Target, the membrane protein LapB from Mannheimia haemolytica: MKNLYKWPAAQSLYPNQGKKSYAGKRFRYRLRSWLHHSKIKQFEQFVTQNPQLIPLLNARPNYSYPVAHRFLDKRFSAKQRLQKITDNLLFLPQKLAHLPPLWEQAVNFGEIIADFELWLNINEHQPMEGFWALELRHRPTNQLVYLLTFGKLDEALLIAVIQGPNFEGSKELVKQLTKSCHGLRPAYLMVETMKALTAVLGYQSLLGIPQKYQNKSAGCKVSAM

Starting design, a 63-residue minibinder: MPDLREIVLFILARLAAAMLGRAIESGKLSDEEIQDMRKRVEWLTKMYKIAKAEQEAKLAAEQ

This is the structural model for those sequences.
Amino acid sequence: MKNLYKWPAAQSLYPNQGKKSYAGKRFRYRLRSWLHHSKIKQFEQFVTQNPQLIPLLNARPNYSYPVAHRFLDKRFSAKQRLQKITDNLLFLPQKLAHLPPLWEQAVNFGEIIADFELWLNINEHQPMEGFWALELRHRPTNQLVYLLTFGKLDEALLIAVIQGPNFEGSKELVKQLTKSCHGLRPAYLMVETMKALTAVLGYQSLLGIPQKYQNKSAGCKVSAM
Amino acid sequence: MPDLREIVLFILARLAAAMLGRAIESGKLSDEEIQDMRKRVEWLTKMYKIAKAEQEAKLAAEQ
């Protein structure tokens, strides 16, 4: 039996058993869905033509919401936003077509330094910051130490967010990691990983590299693009 | 299309080279420790080139 995709109902994103503020979020979702009905129908047609995405989009209803809201750059028109969203859903699965889909099996690059693994995964956070992510994980504690989310603009890849940890003990863990990497800070490590990934996938340029990491003024915090 | 081995080895080689550069700049490691890091970069680069050549040969045979 063939799975069908339908634009998610508001309660799929904001269940009735959620926080009290969810009623307002459901209303805004319905209003934006009504305002963007034409683009939503185009998106449903796109998914019908690309049915491999159905399990991802059904499992993560929030991945669809950027069609009616924001994706990467708030200045995009609704037409531009839909074009970017559809391209961003396809580019990485197409490059990795010989592997299981990322929403079925994240890619483990292995330990880059003892106790720290690098992963390529779907973005499990805000999909408006891109659908794909590099994750630095501390294997013994199973904690996400650093996150880099990315997408694609035209023929270039784009770093959208680089986010460090905020869990208890994370400062000490980051210091340990930096020492093991001979002063290469984890944000630089994530950027270097993304540069390498961009190149090995055959893309010629990478956007959104924070200026501080471009000029090698190490130790600077990453600003969102 | 690169296979998984190519992707992993390329990324690991690039990160090892970045770490070597920082280690040299720090001035804190002995010549022997620096040479050990150089050997790791060279080994990863060699393994990447082998993986890439094997994948290219496989794809050419499928044409």

The site is a largely hydrophobic surface between LapB strand residues, including Phe109 and Ile112, and a helix bearing Ala196, Leu197 and Val200. Loops around His98 and His182 mark its ends, and the binder's first helix lies along it. Below, residues numbered up to 63 are the binder's, and higher numbers are the target's. All structures and effects come from computational prediction, not measurement.

## Position 19

Would you expect methionine 19 to leucine to loosen the binder's hold?

Result: No, the predicted hold tightens. Met19 rests against Cys181, whereas Leu19 also reaches Ile113, suggesting that a branched hydrocarbon fits this spot better. Leu15 gains contact with Thr193, while Met37 eases away from His182. This mutant becomes the working design.

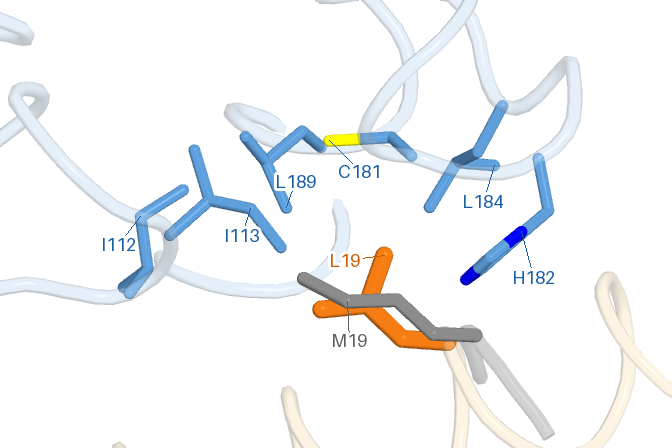
Methionine 19 to leucine near Ile113 and Cys181, with the old side chain gray, the new one orange and target residues blue. Here and below, any dashes link polar atoms that lie close in one sampled model; the text counts only contacts that most of the models share.

## Positions 3, 10, 15 and 29

Does combining aspartate 3 to serine, phenylalanine 10 to tyrosine, leucine 15 to isoleucine and leucine 29 to glutamine strengthen binding?

Result: No, predicted binding stays roughly where it was. Ser3, Tyr10 and Gln29 keep their predecessors' partners, and Ile15 loses Glu192 but retains Ile112 and Thr193. The mutations are set aside.

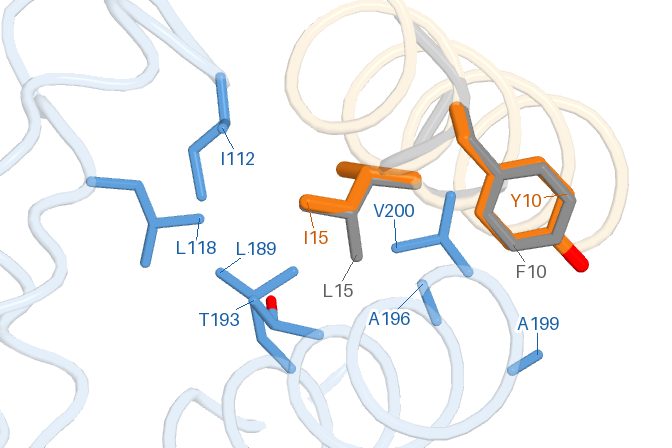
Leucine 15 to isoleucine and phenylalanine 10 to tyrosine, with Ile112, Thr193 and Val200.

## Position 7

Does isoleucine 7 to histidine compromise recognition of the target?

Result: Yes, predicted recognition suffers severely. Ile7 sits against Phe109 and Val200, a greasy setting that probably suits a polar ring poorly. The mutant cannot be placed reliably, and Ile7 stays.

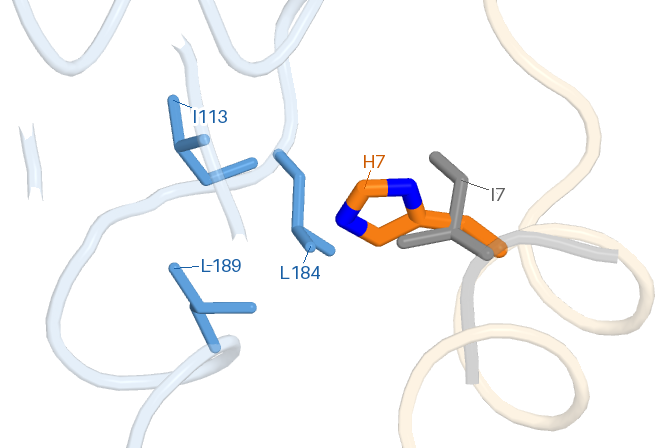
Isoleucine 7 to histidine near Ile113, Leu184 and Leu189, with the old binder overlaid on the new pose.

## Position 8

Would you expect valine 8 to threonine to loosen the hold?

Result: No, the modelled hold tightens slightly. Threonine has nearly valine's shape, with a hydroxyl replacing a methyl, and both lean on Phe109. The contacts do not explain the small gain. Thr8 joins the working design.

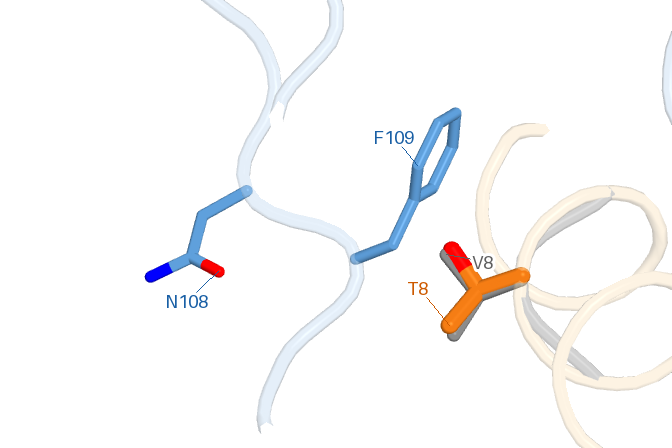
Valine 8 to threonine beside Asn108 and Phe109.

## Positions 7, 11, 19 and 37

Do isoleucine 7 to threonine, isoleucine 11 to tyrosine, leucine 19 to isoleucine and methionine 37 to tyrosine together strengthen binding?

Result: No, predicted binding is much weaker, and no dependable pose emerges. Ile7 and Ile11 both bridge Phe109 and the target helix, so polar groups there may be costly, though this mutant cannot assign blame. It is dropped.

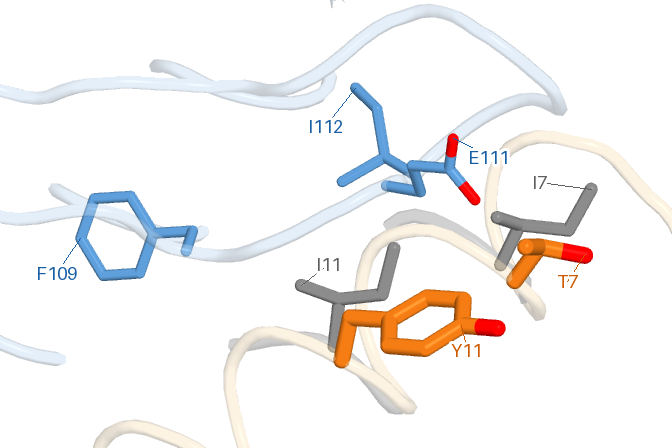
Isoleucine 11 to tyrosine and isoleucine 7 to threonine, overlaid near Phe109 and Ile112.

## Position 11

Does isoleucine 11 to tyrosine alone compromise recognition?

Result: Yes, computed recognition falls sharply, leaving the binder's placement uncertain. Ile11 nestles among Phe109, Ala196 and Leu197, where a large ring with a hydroxyl probably does not fit. Ile11 stays.

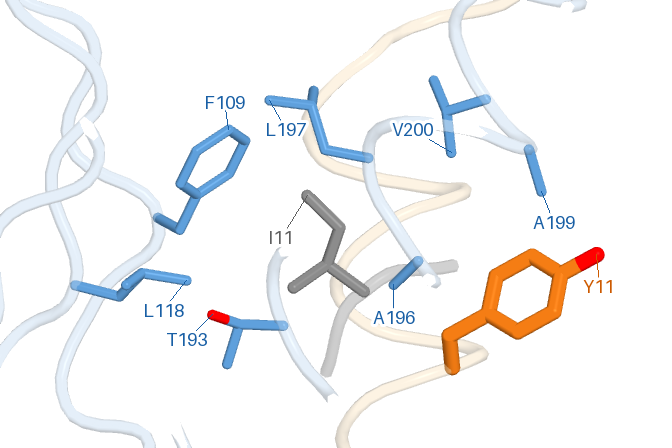
Isoleucine 11 to tyrosine among Phe109, Ala196 and Leu197.

## Position 12

Would you expect leucine 12 to histidine to weaken the grip?

Result: No, the predicted grip is about the same. Leu12 only grazes Phe109, Glu111 and Ile112, while His12 hydrogen-bonds to the Phe109 backbone and rests on Ile112. Other contacts come and go, and losses such as that between Ile11 and Leu197 may offset the new bond. The working design is unchanged.

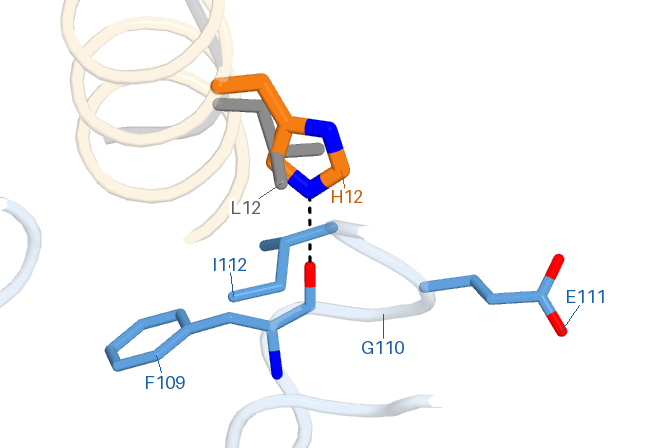
Leucine 12 to histidine beside Phe109, Glu111 and Ile112.

## Position 12 again

Does leucine 12 to lysine strengthen binding?

Result: No, modelled binding becomes far weaker. The binder adopts another pose, with Lys12 away from the strand and against Ala196, Ala199 and Val200, a patch that presumably offers its charge little. This mutant is set aside.

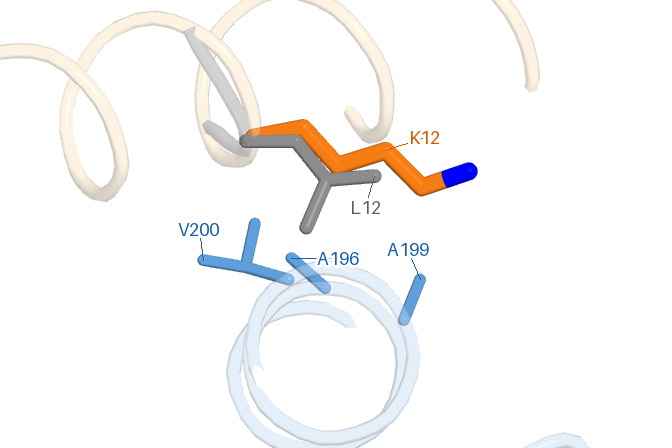
Leucine 12 to lysine, overlaid near Ala196, Ala199 and Val200.

## Position 4

Does leucine 4 to methionine compromise recognition?

Result: Yes, predicted recognition is far poorer, with no trustworthy placement. Leu4 seats the start of the binder helix on Leu99 and Val107. Methionine is also hydrophobic, so leucine's branched, less flexible shape may be what matters. Leu4 stays.

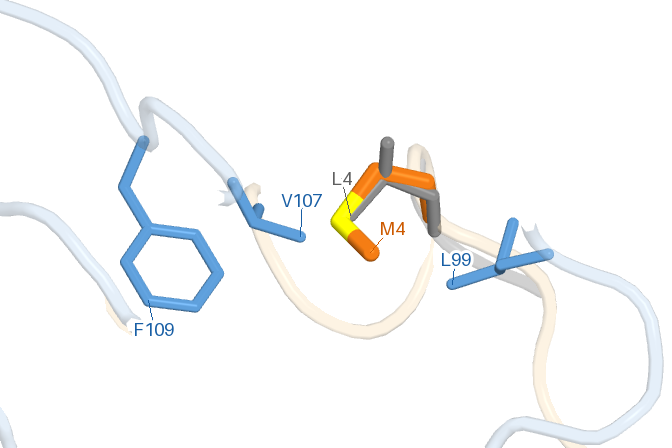
Leucine 4 to methionine with Leu99, Val107 and Phe109.

## Positions 4, 8, 11 and 15

Would you expect leucine 4 to isoleucine, threonine 8 to isoleucine, isoleucine 11 to methionine and leucine 15 to tryptophan to loosen the hold?

Result: Yes, the computed hold loosens greatly, and the pose is unresolved. These positions line one helix face, running from Leu99 past Phe109 to Thr193. Reshaping them together probably spoils the fit, although every replacement is hydrophobic. None is kept.

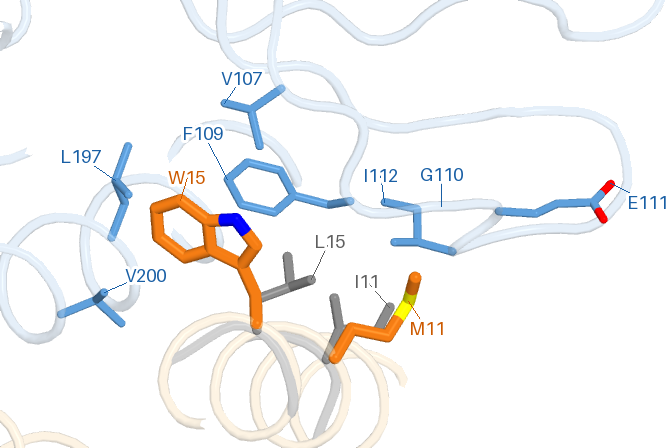
Leucine 15 to tryptophan and isoleucine 11 to methionine, overlaid near Phe109, Ile112 and Leu197.

## Position 3

Does aspartate 3 to serine alone strengthen binding?

Result: No, predicted binding hardly moves. Either residue in this opening loop merely brushes His98, so the charge seems to matter little. The working design stands.

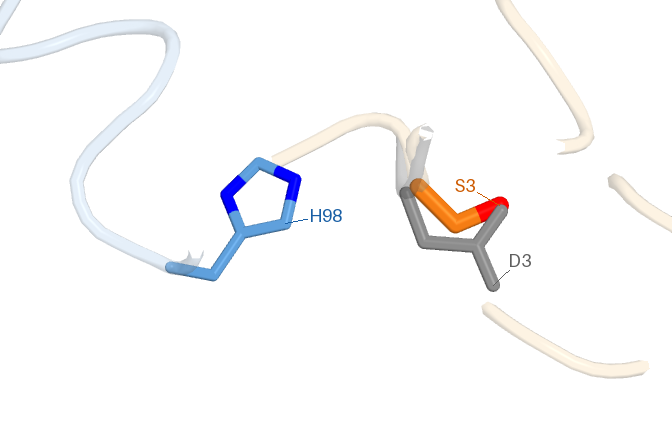
Aspartate 3 to serine beside His98.

## Position 38

Does arginine 38 to glutamate compromise recognition?

Result: No, modelled recognition is essentially unaffected. This position on the second helix makes no lasting target contact with either residue, which probably explains why reversing its charge is tolerated. Arg38 stays.

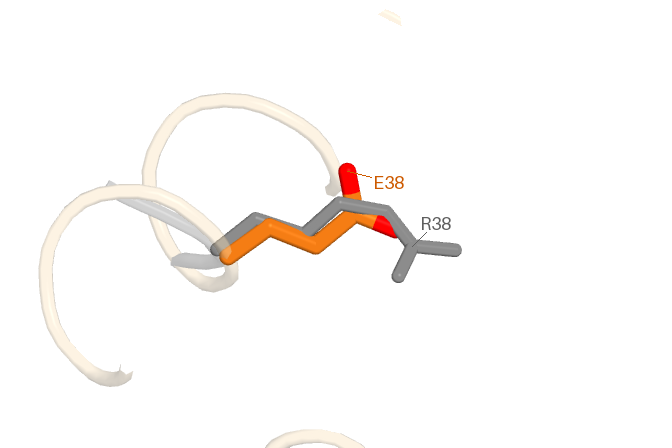
Arginine 38 to glutamate, with no target residue close enough to draw.

## Position 22

Would you expect arginine 22 to methionine to loosen the hold?

Result: Yes, the predicted hold is far looser. Arg22 hydrogen-bonds to the Gly183 backbone and lies against Leu184. Methionine's side chain cannot donate that bond, and the binder repositions, putting Met22 on Leu99 and Val107 at the site's opposite end. Arg22 may help orient the helix, and it stays.

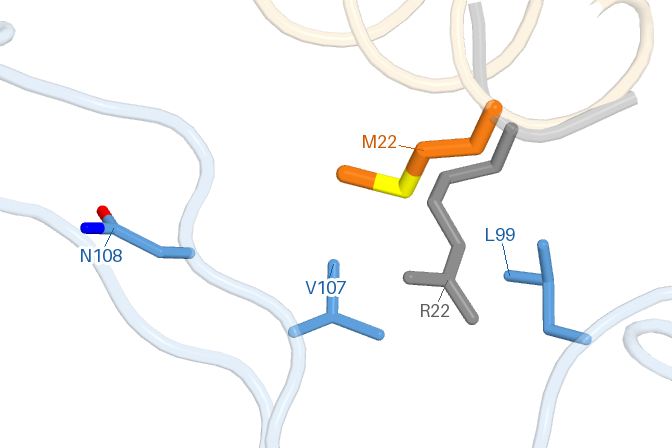
Arginine 22 to methionine, overlaid near Leu99 and Val107.

## Positions 10, 12, 15 and 26

Do phenylalanine 10 to tyrosine, leucine 12 to lysine, leucine 15 to isoleucine and serine 26 to alanine strengthen binding?

Result: No, computed binding is similar, despite a different pose. Tyr10 moves to Ile112, Lys12 takes over Phe10's patch on the target helix, and Ala26 skims His98 and Pro100. Ile15 settles among Phe109, Leu118 and Leu197, perhaps preserving enough hydrophobic burial to compensate. The mutant is not adopted.

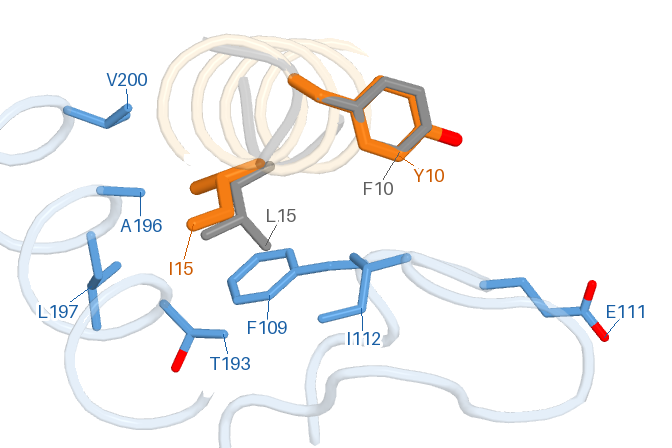
Leucine 15 to isoleucine and phenylalanine 10 to tyrosine, overlaid near Phe109, Ile112 and Leu197.

## Positions 1, 10, 15 and 18

Do methionine 1 to glycine, phenylalanine 10 to tyrosine, leucine 15 to isoleucine and alanine 18 to valine compromise recognition?

Result: No, predicted recognition stays about level. The pose changes again, and position 1 leaves Lys95. Ile15 occupies the hydrophobic centre, Val18 meets Phe109, and Tyr10 hydrogen-bonds to the Glu111 backbone. The working design remains as it was.

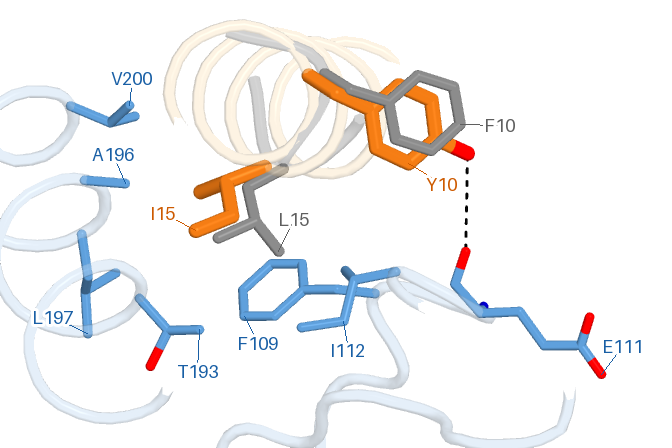
Leucine 15 to isoleucine and phenylalanine 10 to tyrosine, overlaid near Phe109, Glu111 and Ala196.

## Positions 3, 10, 12 and 18

Would you expect aspartate 3 to serine, phenylalanine 10 to tyrosine, leucine 12 to lysine and alanine 18 to valine to loosen the hold?

Result: No, the predicted hold tightens. Ser3 still brushes His98, and Tyr10 covers Ala196, Ala199 and Val200 as Phe10 does. Lys12 now hydrogen-bonds to the Phe109 backbone, and the larger Val18 reaches Glu192, where alanine has no steady partner. These additions may help, but no single mutation can take the credit. Lys12 alone is strongly unfavorable, so its effect appears to depend on the accompanying changes. All four enter the working design.

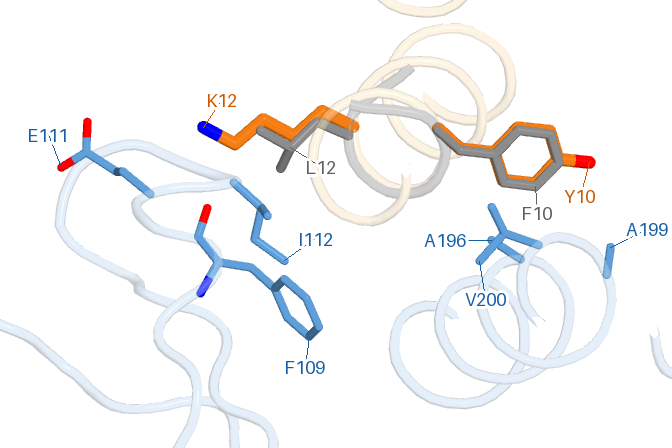
Phenylalanine 10 to tyrosine and leucine 12 to lysine, with Phe109, Ala196 and Val200.

## Positions 10, 14, 19 and 37

Do tyrosine 10 to leucine, arginine 14 to tyrosine, leucine 19 to histidine and methionine 37 to tyrosine strengthen binding?

Result: No, predicted binding weakens. Leu10 loses Ala199, and His19 abandons Ile113 and Cys181 for His182. Tyr14 adds contact with Lys195 and Tyr37 hydrogen-bonds to His182, but the lost hydrophobic packing may outweigh these gains. The mutant is dropped.

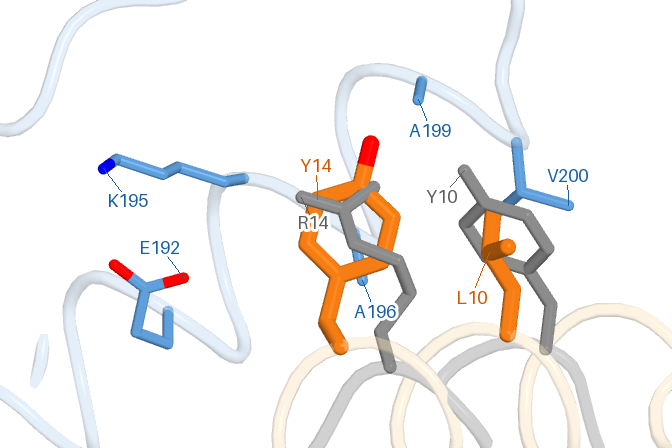
Tyrosine 10 to leucine and arginine 14 to tyrosine, with Lys195, Ala196 and Ala199.

## What the predictions favor

The best design overall carries Ser3, Thr8, Tyr10, Lys12, Val18 and Leu19, and is predicted to bind far better than the start.

Its sequence: MPSLREITLYIKARLAAVLLGRAIESGKLSDEEIQDMRKRVEWLTKMYKIAKAEQEAKLAAEQ

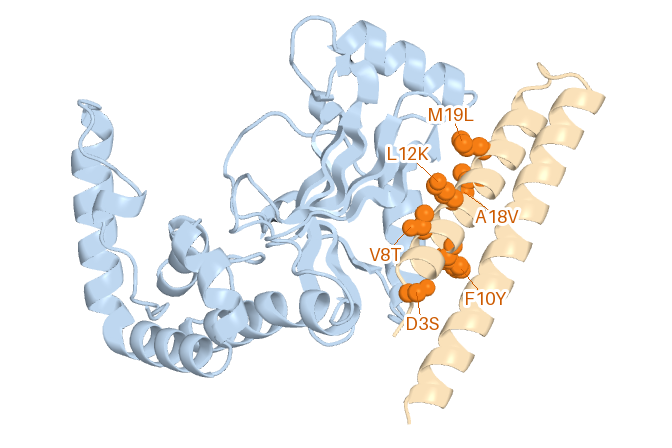
The final complex, with LapB pale blue, the binder pale orange and side chains that differ from the start as orange spheres.

The predictions favor a helix with branched hydrophobic side chains along one face: Leu4 by Leu99, Ile7 and Ile11 between Phe109 and the target helix, Leu15 by Thr193, and Leu19 against Ile113 and Cys181. Around that core they favor threonine at 8, an aromatic ring at 10 and arginine at 22, beside the His182 loop. Lys12 and Val18 are favored only as part of the set with Ser3 and Tyr10.

They argue against histidine at 7, tyrosine at 11, methionine at 4 or 22, and lysine introduced alone at 12. Changing the charge at peripheral positions 3 or 38 does little by itself.